# Side-chain substitutions in a minibinder against a Thermococcus HEAT repeat protein

The target was a HEAT repeat domain-containing protein from Thermococcus.

Target sequence: MGLFSFGSKKNKVIKMISQGDLEEILISAMKDKKYVDAIIELLDEHKPGLRGDALLLLGELVSRHKDLMMEYIEDGLPVRVLLLVEDPDPYVKENAMQTFELMLRFFPWAEEMFRNEIVPLLMDILKNGDRNRKAFAMLMLKKLKVKEALPLIAELVNVEEAVILPFEGIKWVPLGEIAKEVIKELGGEMSD

Starting binder sequence: MKKKKFLTGKQVEKGAKEMKKFLEKNGKDIEAKKQAKAFFKIRNKIIKGHSKELIVKFYRFVLYYLDVSEEKKEEVFKLLLEMLNE

Co-folded model of the target and the binder:
Amino acid sequence: MGLFSFGSKKNKVIKMISQGDLEEILISAMKDKKYVDAIIELLDEHKPGLRGDALLLLGELVSRHKDLMMEYIEDGLPVRVLLLVEDPDPYVKENAMQTFELMLRFFPWAEEMFRNEIVPLLMDILKNGDRNRKAFAMLMLKKLKVKEALPLIAELVNVEEAVILPFEGIKWVPLGEIAKEVIKELGGEMSD
Amino acid sequence: MKKKKFLTGKQVEKGAKEMKKFLEKNGKDIEAKKQAKAFFKIRNKIIKGHSKELIVKFYRFVLYYLDVSEEKKEEVFKLLLEMLNE
Repeated sequence: MGLFSFGSKKNKVIKMISQGDLEEILISAMKDKKYVDAIIELLDEHKPGLRGDALLLLGELVSRHKDLMMEYIEDGLPVRVLLLVEDPDPYVKENAMQTFELMLRFFPWAEEMFRNEIVPLLMDILKNGDRNRKAFAMLMLKKLKVKEALPLIAELVNVEEAVILPFEGIKWVPLGEIAKEVIKELGGEMSD
Repeated sequence: MKKKKFLTGKQVEKGAKEMKKFLEKNGKDIEAKKQAKAFFKIRNKIIKGHSKELIVKFYRFVLYYLDVSEEKKEEVFKLLLEMLNE
């Protein structure tokens, strides 16, 4: 049956993922943004492996092809990705955290453009998330200079349980040390 | 030029399946050192040439799916990190 949604690349991208052809997807997306559209459609798939692979691919596109991705960032993709940090699946939520950070890194203006959507979501993650998501939220709230987060961050300063430092690989850091550093930088209370 | 390595949902799923099979055969209470050694071998079959960062992510993702205590997961993870840094 060749009568899919006309013009959609979704089923082709799913097939390419199953074959391990991720680099080929990224190359195709550079030439035809219908592949970007298809990857974004996969964010709603019921299989967490597909949702997580879509996030992985979006992070690669943002890193490699900033000009291609600008229109998607402008349309609110960072907010949609941030919502996936709340996904119950660990593969999805970790890739969402990484890809969200990449989007703000490569498109810093998105911080202000979507501030009213992003800040409440990050505050909720900081309050209710596991250790890894709390570390992520603290670092993002620091980047956004959200001083309103300070009371919640202060509750974490004595947490000795460690996390692998977000975005930096294999270094273990006590959650409380992350909190202390964020308070120092975000509070700005040491005037000199 | 080397081909870029990715950590995909298929690789994570395969790792979780293999570790679940190992635990079914050997018991969930098998000592953490034996779990870590089995996991290290399973990882070597599924991902090759990946960065230490991606290997750590693989371990973390697969452990999340296993039906063992959180204390056991942390013990196995620490052993895997020690083996990785050797």

All structures and binding effects described here were model predictions, and experiments might show otherwise.

## Round 1. p.Phe6Pro

The p.Phe6Pro mutant was predicted to bind far less avidly than the parent sequence, at this point the starting design. Phe6, in a loop near the binder's amino terminus, had rested against target residues Leu22, Glu23, Leu26, Leu56 and Glu60. The proline variant could not be placed reliably on the target, so its contacts were unknown. Proline's small ring probably could not cover the leucine-rich patch, and its restricted backbone may also have distorted the loop. Phe6 was retained.

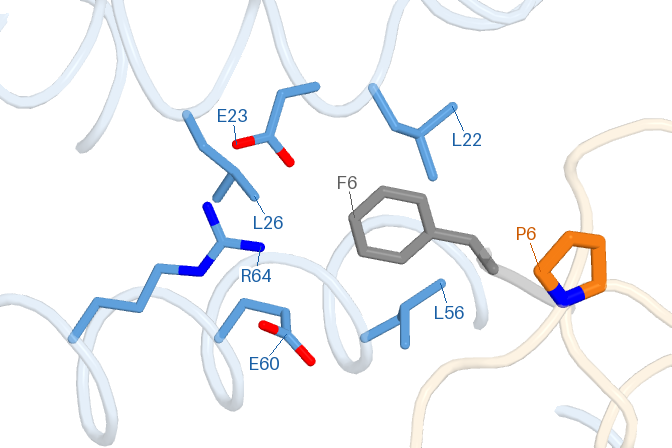
The p.Phe6Pro variant laid onto the earlier design's pose, with the old side chain in gray, the new one in orange, and target residues Leu22, Glu23, Leu26, Leu56, Glu60 and Arg64 in blue. Each close-up shows one of several predicted models, with close polar atoms joined by dashes; the discussion ignores those that don't recur across predictions.

## Round 2. p.Lys57Ser

After p.Lys57Ser, computed binding held steady against the parent sequence. Lys57, on the binder's third helix, had donated a hydrogen bond to target Gln98, whereas the much shorter serine made no lasting contact. The bond apparently contributed little, as is common when water can satisfy both polar partners. The substitution was not carried forward.

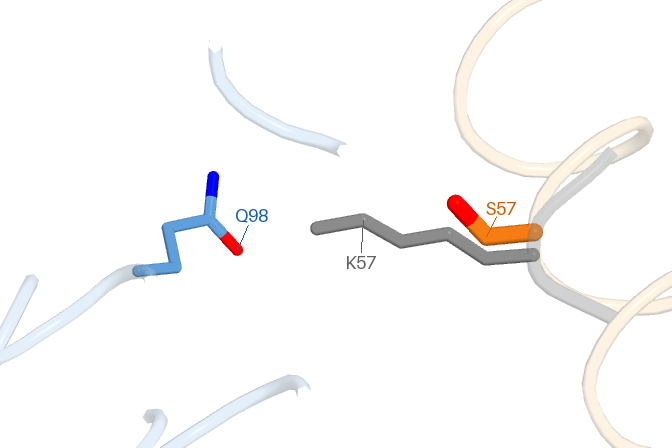
The p.Lys57Ser substitution, shown with target Gln98.

## Round 3. p.Phe6Trp

The predicted affinity conferred by p.Phe6Trp roughly equalled that of the parent sequence. Tryptophan lay against target Leu22, Leu26, Leu56 and Glu60, as phenylalanine had, but did not touch Glu23. Set beside the proline result, this suggested that the patch needed a large hydrophobic side chain and that either aromatic residue sufficed. The binder kept Phe6.

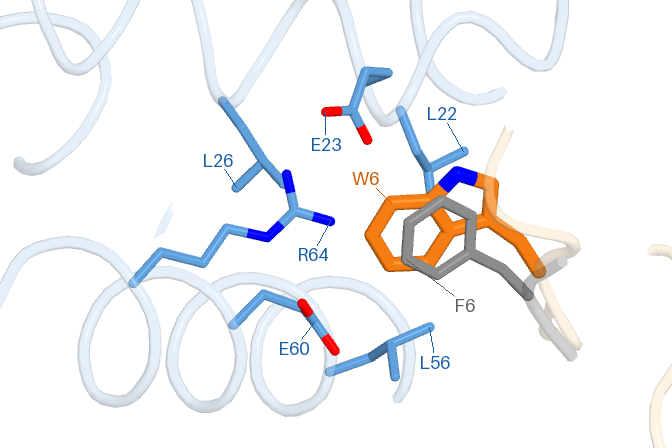
The p.Phe6Trp substitution among target residues Leu22, Glu23, Leu26, Leu56, Glu60 and Arg64.

## Round 4. p.Leu7Phe

With p.Leu7Phe, modelled binding came out about equal to that of the parent sequence. Binder loop residue Leu7 had formed a hydrogen bond to target Tyr91 through its backbone, while Phe7 only grazed target Leu22, Asp53 and Tyr91. Elsewhere, binder Tyr65 gained a hydrogen bond to the backbone of target Tyr91, and binder Thr8 and Val56 lost their respective contacts with target Leu22 and Ile170. The ring found little surface to cover, and the small shifts may have offset one another. Leu7 stayed.

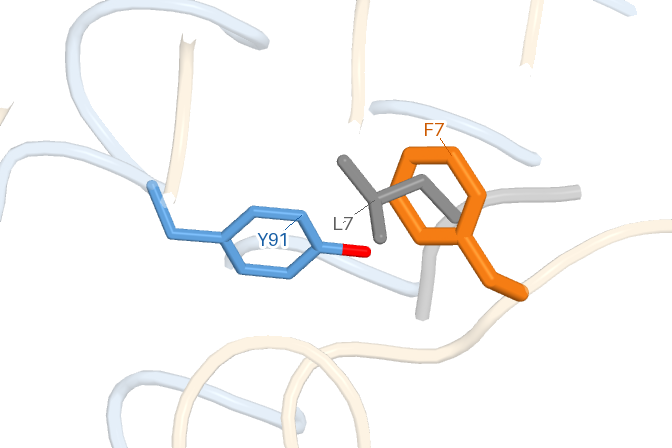
The p.Leu7Phe substitution beside target Tyr91.

## Round 5. p.Thr8Leu

For p.Thr8Leu, the prediction was much worse binding than for the parent sequence. Thr8, the last loop residue before the binder's first helix, had leaned on target Leu22. No dependable bound arrangement emerged for the variant, so contacts could not explain the loss. Leucine might seem a natural partner for another leucine, but threonine is compact and often caps the start of a helix, and either property may have mattered here. The substitution was dropped.

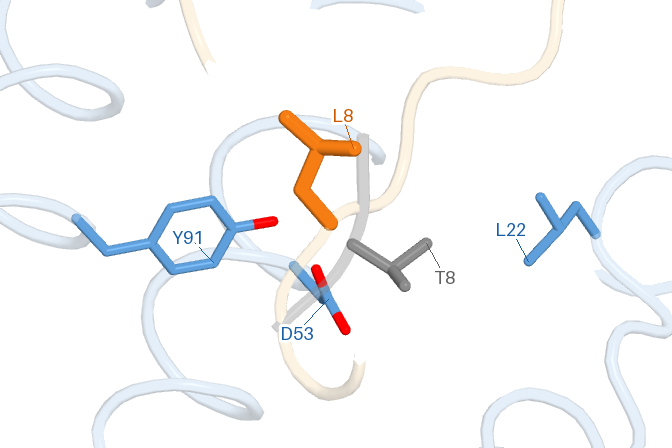
The p.Thr8Leu substitution with target Leu22, Asp53 and Tyr91.

## Round 6. p.Thr8Lys

The p.Thr8Lys mutant was expected to bind far less avidly than the parent sequence. Lysine preserved the contact with target Leu22 and added a hydrogen bond to the backbone of target Gly20, while binder Lys4 settled against target Glu60. However, binder Phe6 lost target Leu26, and binder Tyr65 lost target Pro90.

Both a nonpolar and a charged replacement had now fared badly, which pointed to threonine's size or shape. It may have helped position neighbouring binder Gly9, whose backbone formed hydrogen bonds with target Asp53 and Tyr91. Thr8 was retained.

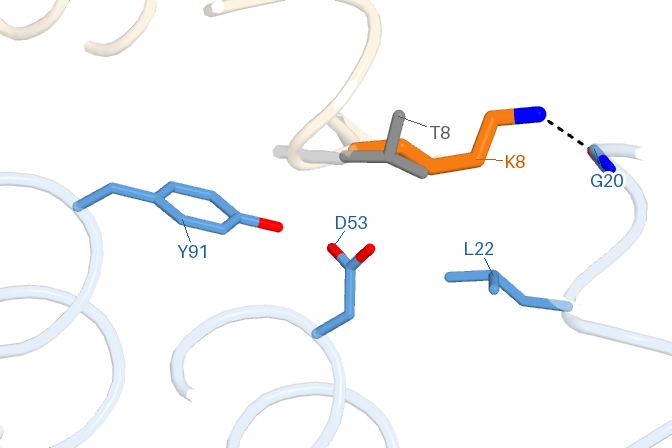
The p.Thr8Lys substitution with target Gly20, Leu22, Asp53 and Tyr91.

## Round 7. p.Glu74Asp

After p.Glu74Asp, predicted binding improved over the parent sequence. Glu74, on the binder's fourth helix, had formed a salt bridge with target Arg131. Aspartate, shorter by a methylene group, kept that bridge and also lay against target Trp172. Binder Lys4 gained packing against target Glu60 and binder Val56 against target Ile164, while binder Phe6 lost its contact with target Glu23. The shorter acid plausibly let the helix sit more snugly without giving up the charge pair. This variant became the parent sequence.

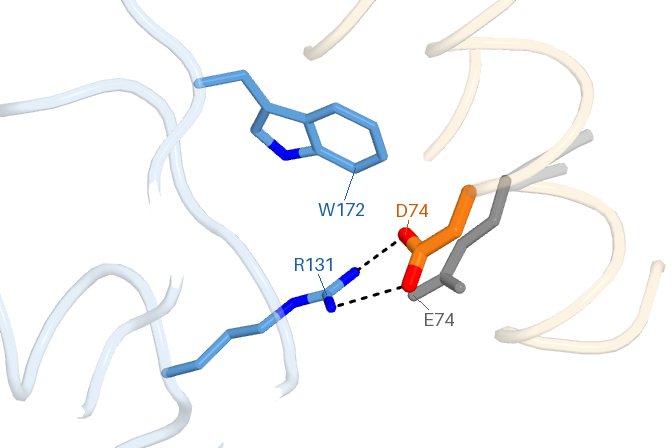
The p.Glu74Asp substitution with target Arg131 and Trp172.

## Round 8. p.Arg60Tyr

The computed affinity conferred by p.Arg60Tyr approximately matched that of the parent sequence. Arg60, on the binder's third helix, had formed a salt bridge with target Glu94 and touched target Ile164. Tyrosine instead rested against Glu94 and made a hydrogen bond to target Asn132. These contacts seemed to compensate for the lost ones, so a positive charge did not appear essential. Arg60 remained.

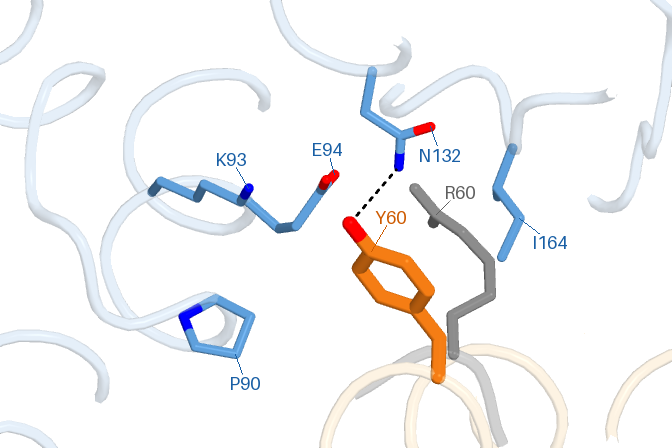
The p.Arg60Tyr substitution with target Pro90, Lys93, Glu94, Asn132 and Ile164.

## Round 9. p.Tyr64Gln

With p.Tyr64Gln, modelled binding came out stronger than for the parent sequence. In that parent, Tyr64 of the binder's third helix had contacted only target Pro90. Glutamine kept this contact and formed hydrogen bonds with target Lys93 and Glu94. An amide can both accept and donate hydrogen bonds, which suits such oppositely charged neighbours, although the gain could simply have come from a slimmer, more flexible side chain fitting better than the ring. The substitution was carried forward alongside p.Glu74Asp.

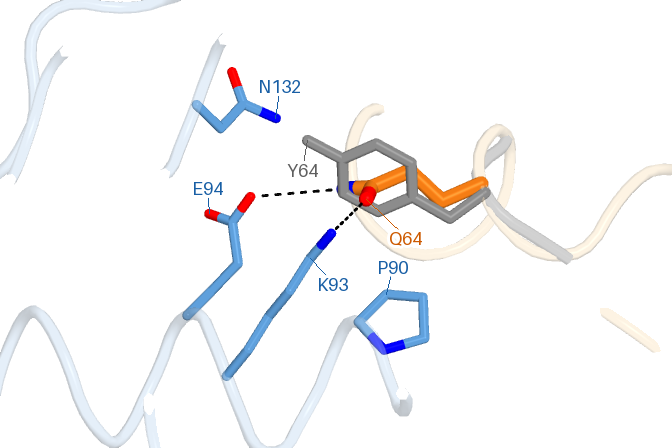
The p.Tyr64Gln substitution with target Pro90, Lys93, Glu94 and Asn132.

## Round 10. p.Val12Tyr

For p.Val12Tyr, the prediction was worse binding than for the parent sequence. Val12, on the binder's first helix, had sat against target Tyr91, and tyrosine did the same, so the contacts alone did not account for the decline. Target Tyr91 was already surrounded by binder Leu7, Gly9 and Phe61, and a further ring may have crowded the site. Val12 was kept.

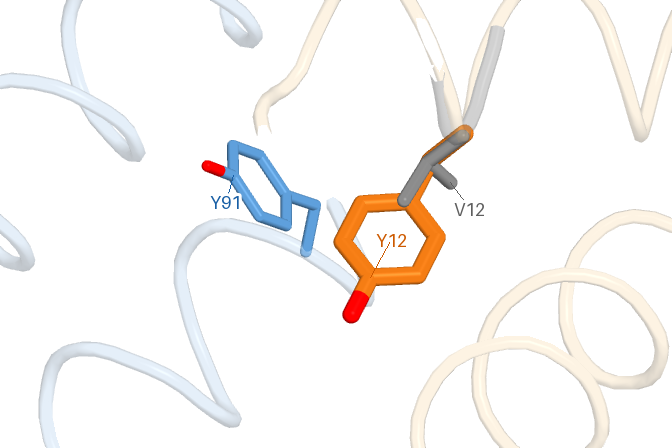
The p.Val12Tyr substitution beside target Tyr91.

## Round 11. p.Gln64Met

The p.Gln64Met mutant was predicted to bind about as avidly as the parent sequence. Methionine gave up glutamine's hydrogen bonds to target Lys93 and Glu94, yet lay against both Pro90 and Glu94. This argued against those bonds being the main source of the gain in round 9. What glutamine and methionine shared was an unbranched, flexible chain that reached Glu94, making shape the likelier explanation. Gln64 stayed in the binder.

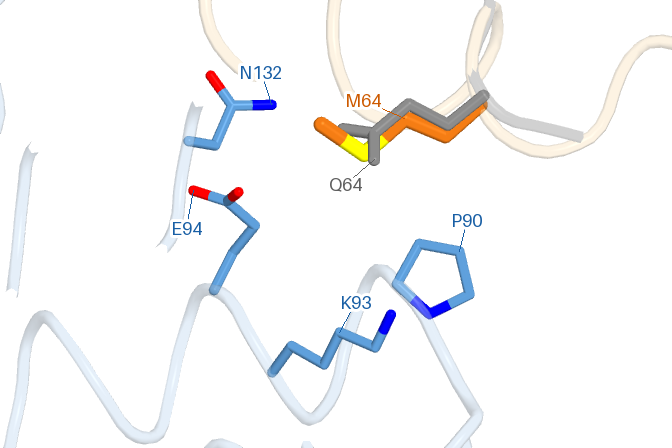
The p.Gln64Met substitution with target Pro90, Lys93, Glu94 and Asn132.

## Round 12. p.Tyr65Phe

After p.Tyr65Phe, computed binding deteriorated relative to the parent sequence. Tyr65, on the binder's third helix, had covered target Asp89 and Pro90 while forming hydrogen bonds with Asp89 and the backbone of target Tyr91. Phenylalanine preserved the packing but made neither bond. Because the residues differ only by a hydroxyl group, the comparison suggested that these bonds, held in place by a rigid ring, mattered to the interface. Tyr65 was retained.

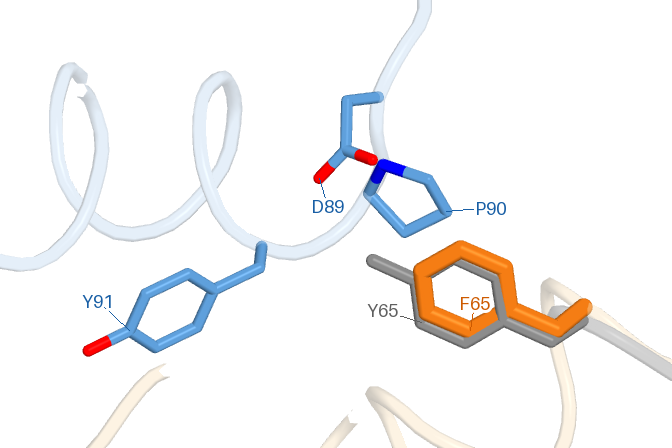
The p.Tyr65Phe substitution with target Asp89, Pro90 and Tyr91.

## Round 13. p.Asn85Glu

The expected affinity conferred by p.Asn85Glu was level with that of the parent sequence. Asn85, at the end of the binder's fourth helix, had merely brushed target Ile170, and glutamate found no consistent partner. The position probably lay too far toward the rim for an added charge to matter. The parent sequence was unchanged.

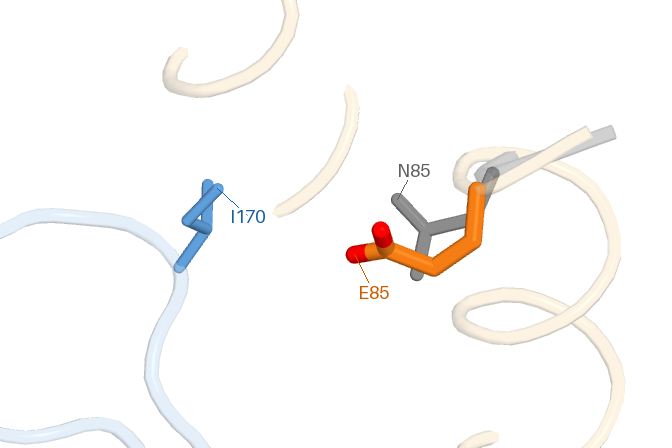
The p.Asn85Glu substitution, shown with target Ile170.

## Round 14. p.Phe61Ile

With p.Phe61Ile, predicted binding came out stronger than for the parent sequence. Phe61, on the binder's third helix, had pressed against target Tyr91 and Glu94. Isoleucine maintained both contacts and also met target Pro90, while binder Lys57 gained a hydrogen bond to target Asn95. A smaller side chain, branched at its beta carbon, may have let the helix nest more closely against this part of the target. The substitution joined p.Tyr64Gln and p.Glu74Asp in the parent sequence.

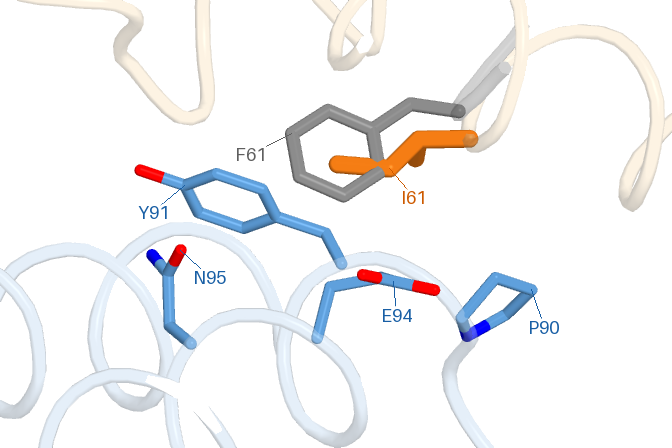
The p.Phe61Ile substitution with target Pro90, Tyr91, Glu94 and Asn95.

## Round 15. p.Ile61Thr

For p.Ile61Thr, the prediction was no appreciable difference from the parent sequence. Threonine touched target Pro90, Tyr91 and Glu94, just as isoleucine had. Binder Phe6 also regained contact with target Leu26, and binder Gln64 its hydrogen bond to target Glu94, both absent in the parent. Since threonine is more polar than isoleucine but similarly branched, compact shape seemed to count for more than hydrophobicity. Ile61 was kept.

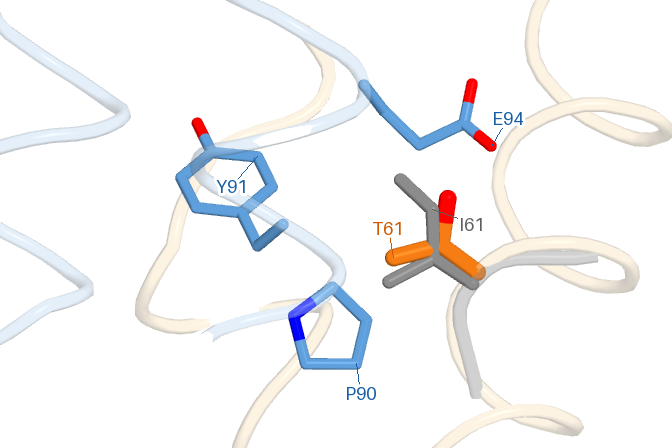
The p.Ile61Thr substitution with target Pro90, Tyr91 and Glu94.

## Round 16. p.Lys4Glu

The p.Lys4Glu mutant was expected to bind much as the parent sequence did. Binder loop residue Lys4 had lain against target Glu60 and formed a salt bridge with it, but had also been near the positive charge of target Arg64. Glutamate made no persistent contact. Meanwhile, binder Lys5 came close to Arg64, and binder Phe6 picked up target Leu26. Attraction and repulsion at Lys4 may have nearly cancelled, leaving little to lose on reversing the charge. The substitution was not adopted.

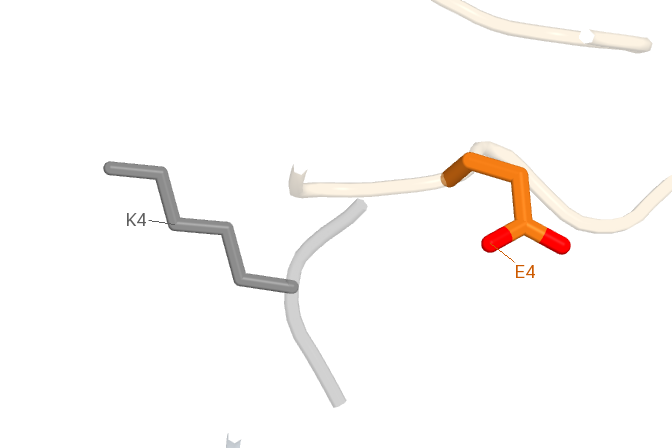
The p.Lys4Glu substitution, with the old binder laid onto the new pose and no target residue near enough to be drawn.

## Round 17. p.Lys10Arg

After p.Lys10Arg, modelled binding held steady against the parent sequence. Lys10, on the binder's first helix, had rested on target Ser18 and formed a hydrogen bond to its backbone. Arginine kept the bond without the packing, suggesting that either long, basic side chain could serve. Lys10 remained.

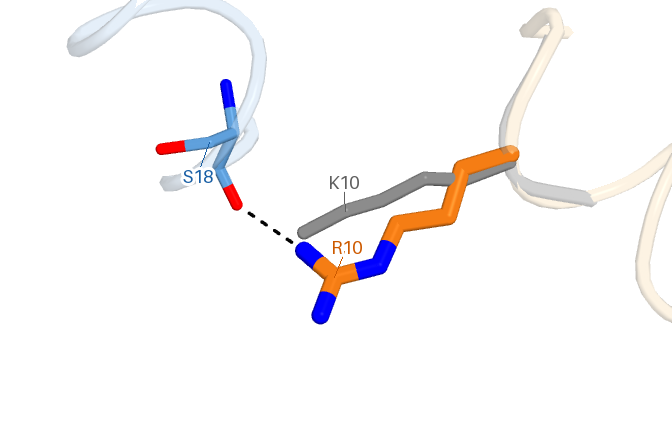
The p.Lys10Arg substitution beside target Ser18.

## The final design and the target's preferences

The best design in the series was p.Phe61Ile + p.Tyr64Gln + p.Glu74Asp. It was predicted to bind far better than the starting design, and its interface was modelled with confidence.

Final binder sequence: MKKKKFLTGKQVEKGAKEMKKFLEKNGKDIEAKKQAKAFFKIRNKIIKGHSKELIVKFYRIVLQYLDVSEEKKDEVFKLLLEMLNE

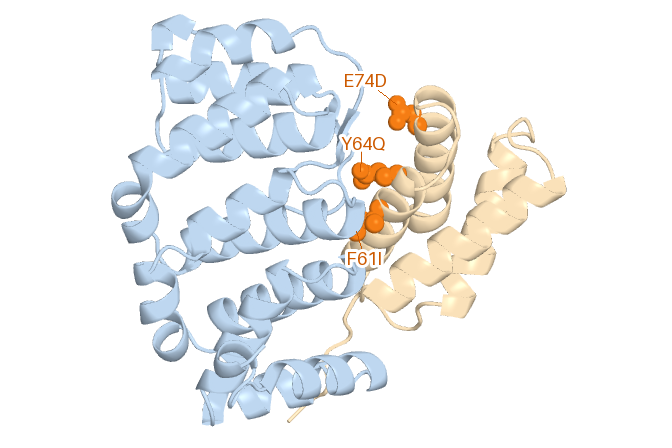
The whole final complex, with the target in pale blue, the binder in pale orange and the side chains of p.Phe61Ile + p.Tyr64Gln + p.Glu74Asp as orange spheres.

The predictions favored a close fit around target Asp89, Pro90, Tyr91 and Glu94. On the binder, that meant a compact, beta-branched residue at position 61 (isoleucine or threonine), a flexible, unbranched one at 64 (glutamine or methionine) and valine rather than tyrosine at 12. The aromatic residues examined at these positions all did less well. Position 65, by contrast, favored tyrosine with its hydrogen-bonding hydroxyl group.

At the patch formed by target Leu22, Leu26 and Leu56, the predictions favored phenylalanine or tryptophan at binder position 6 and threonine at 8. Proline at 6 and leucine or lysine at 8 were the substitutions most to be avoided. Near target Arg131 and Trp172, binder position 74 favored the shorter acid, aspartate. Binder Val56, Phe77, Lys78 and Leu81 covered the surface formed by target Ile164, Ile170 and Trp172, but, like Gly9, they were never varied.

Binder positions 4, 7, 10, 57, 60 and 85 each tolerated the replacement tried. Overall, the predictions appeared to favor side chains of fitting size and shape over additional bulk or extra polar contacts at the rim.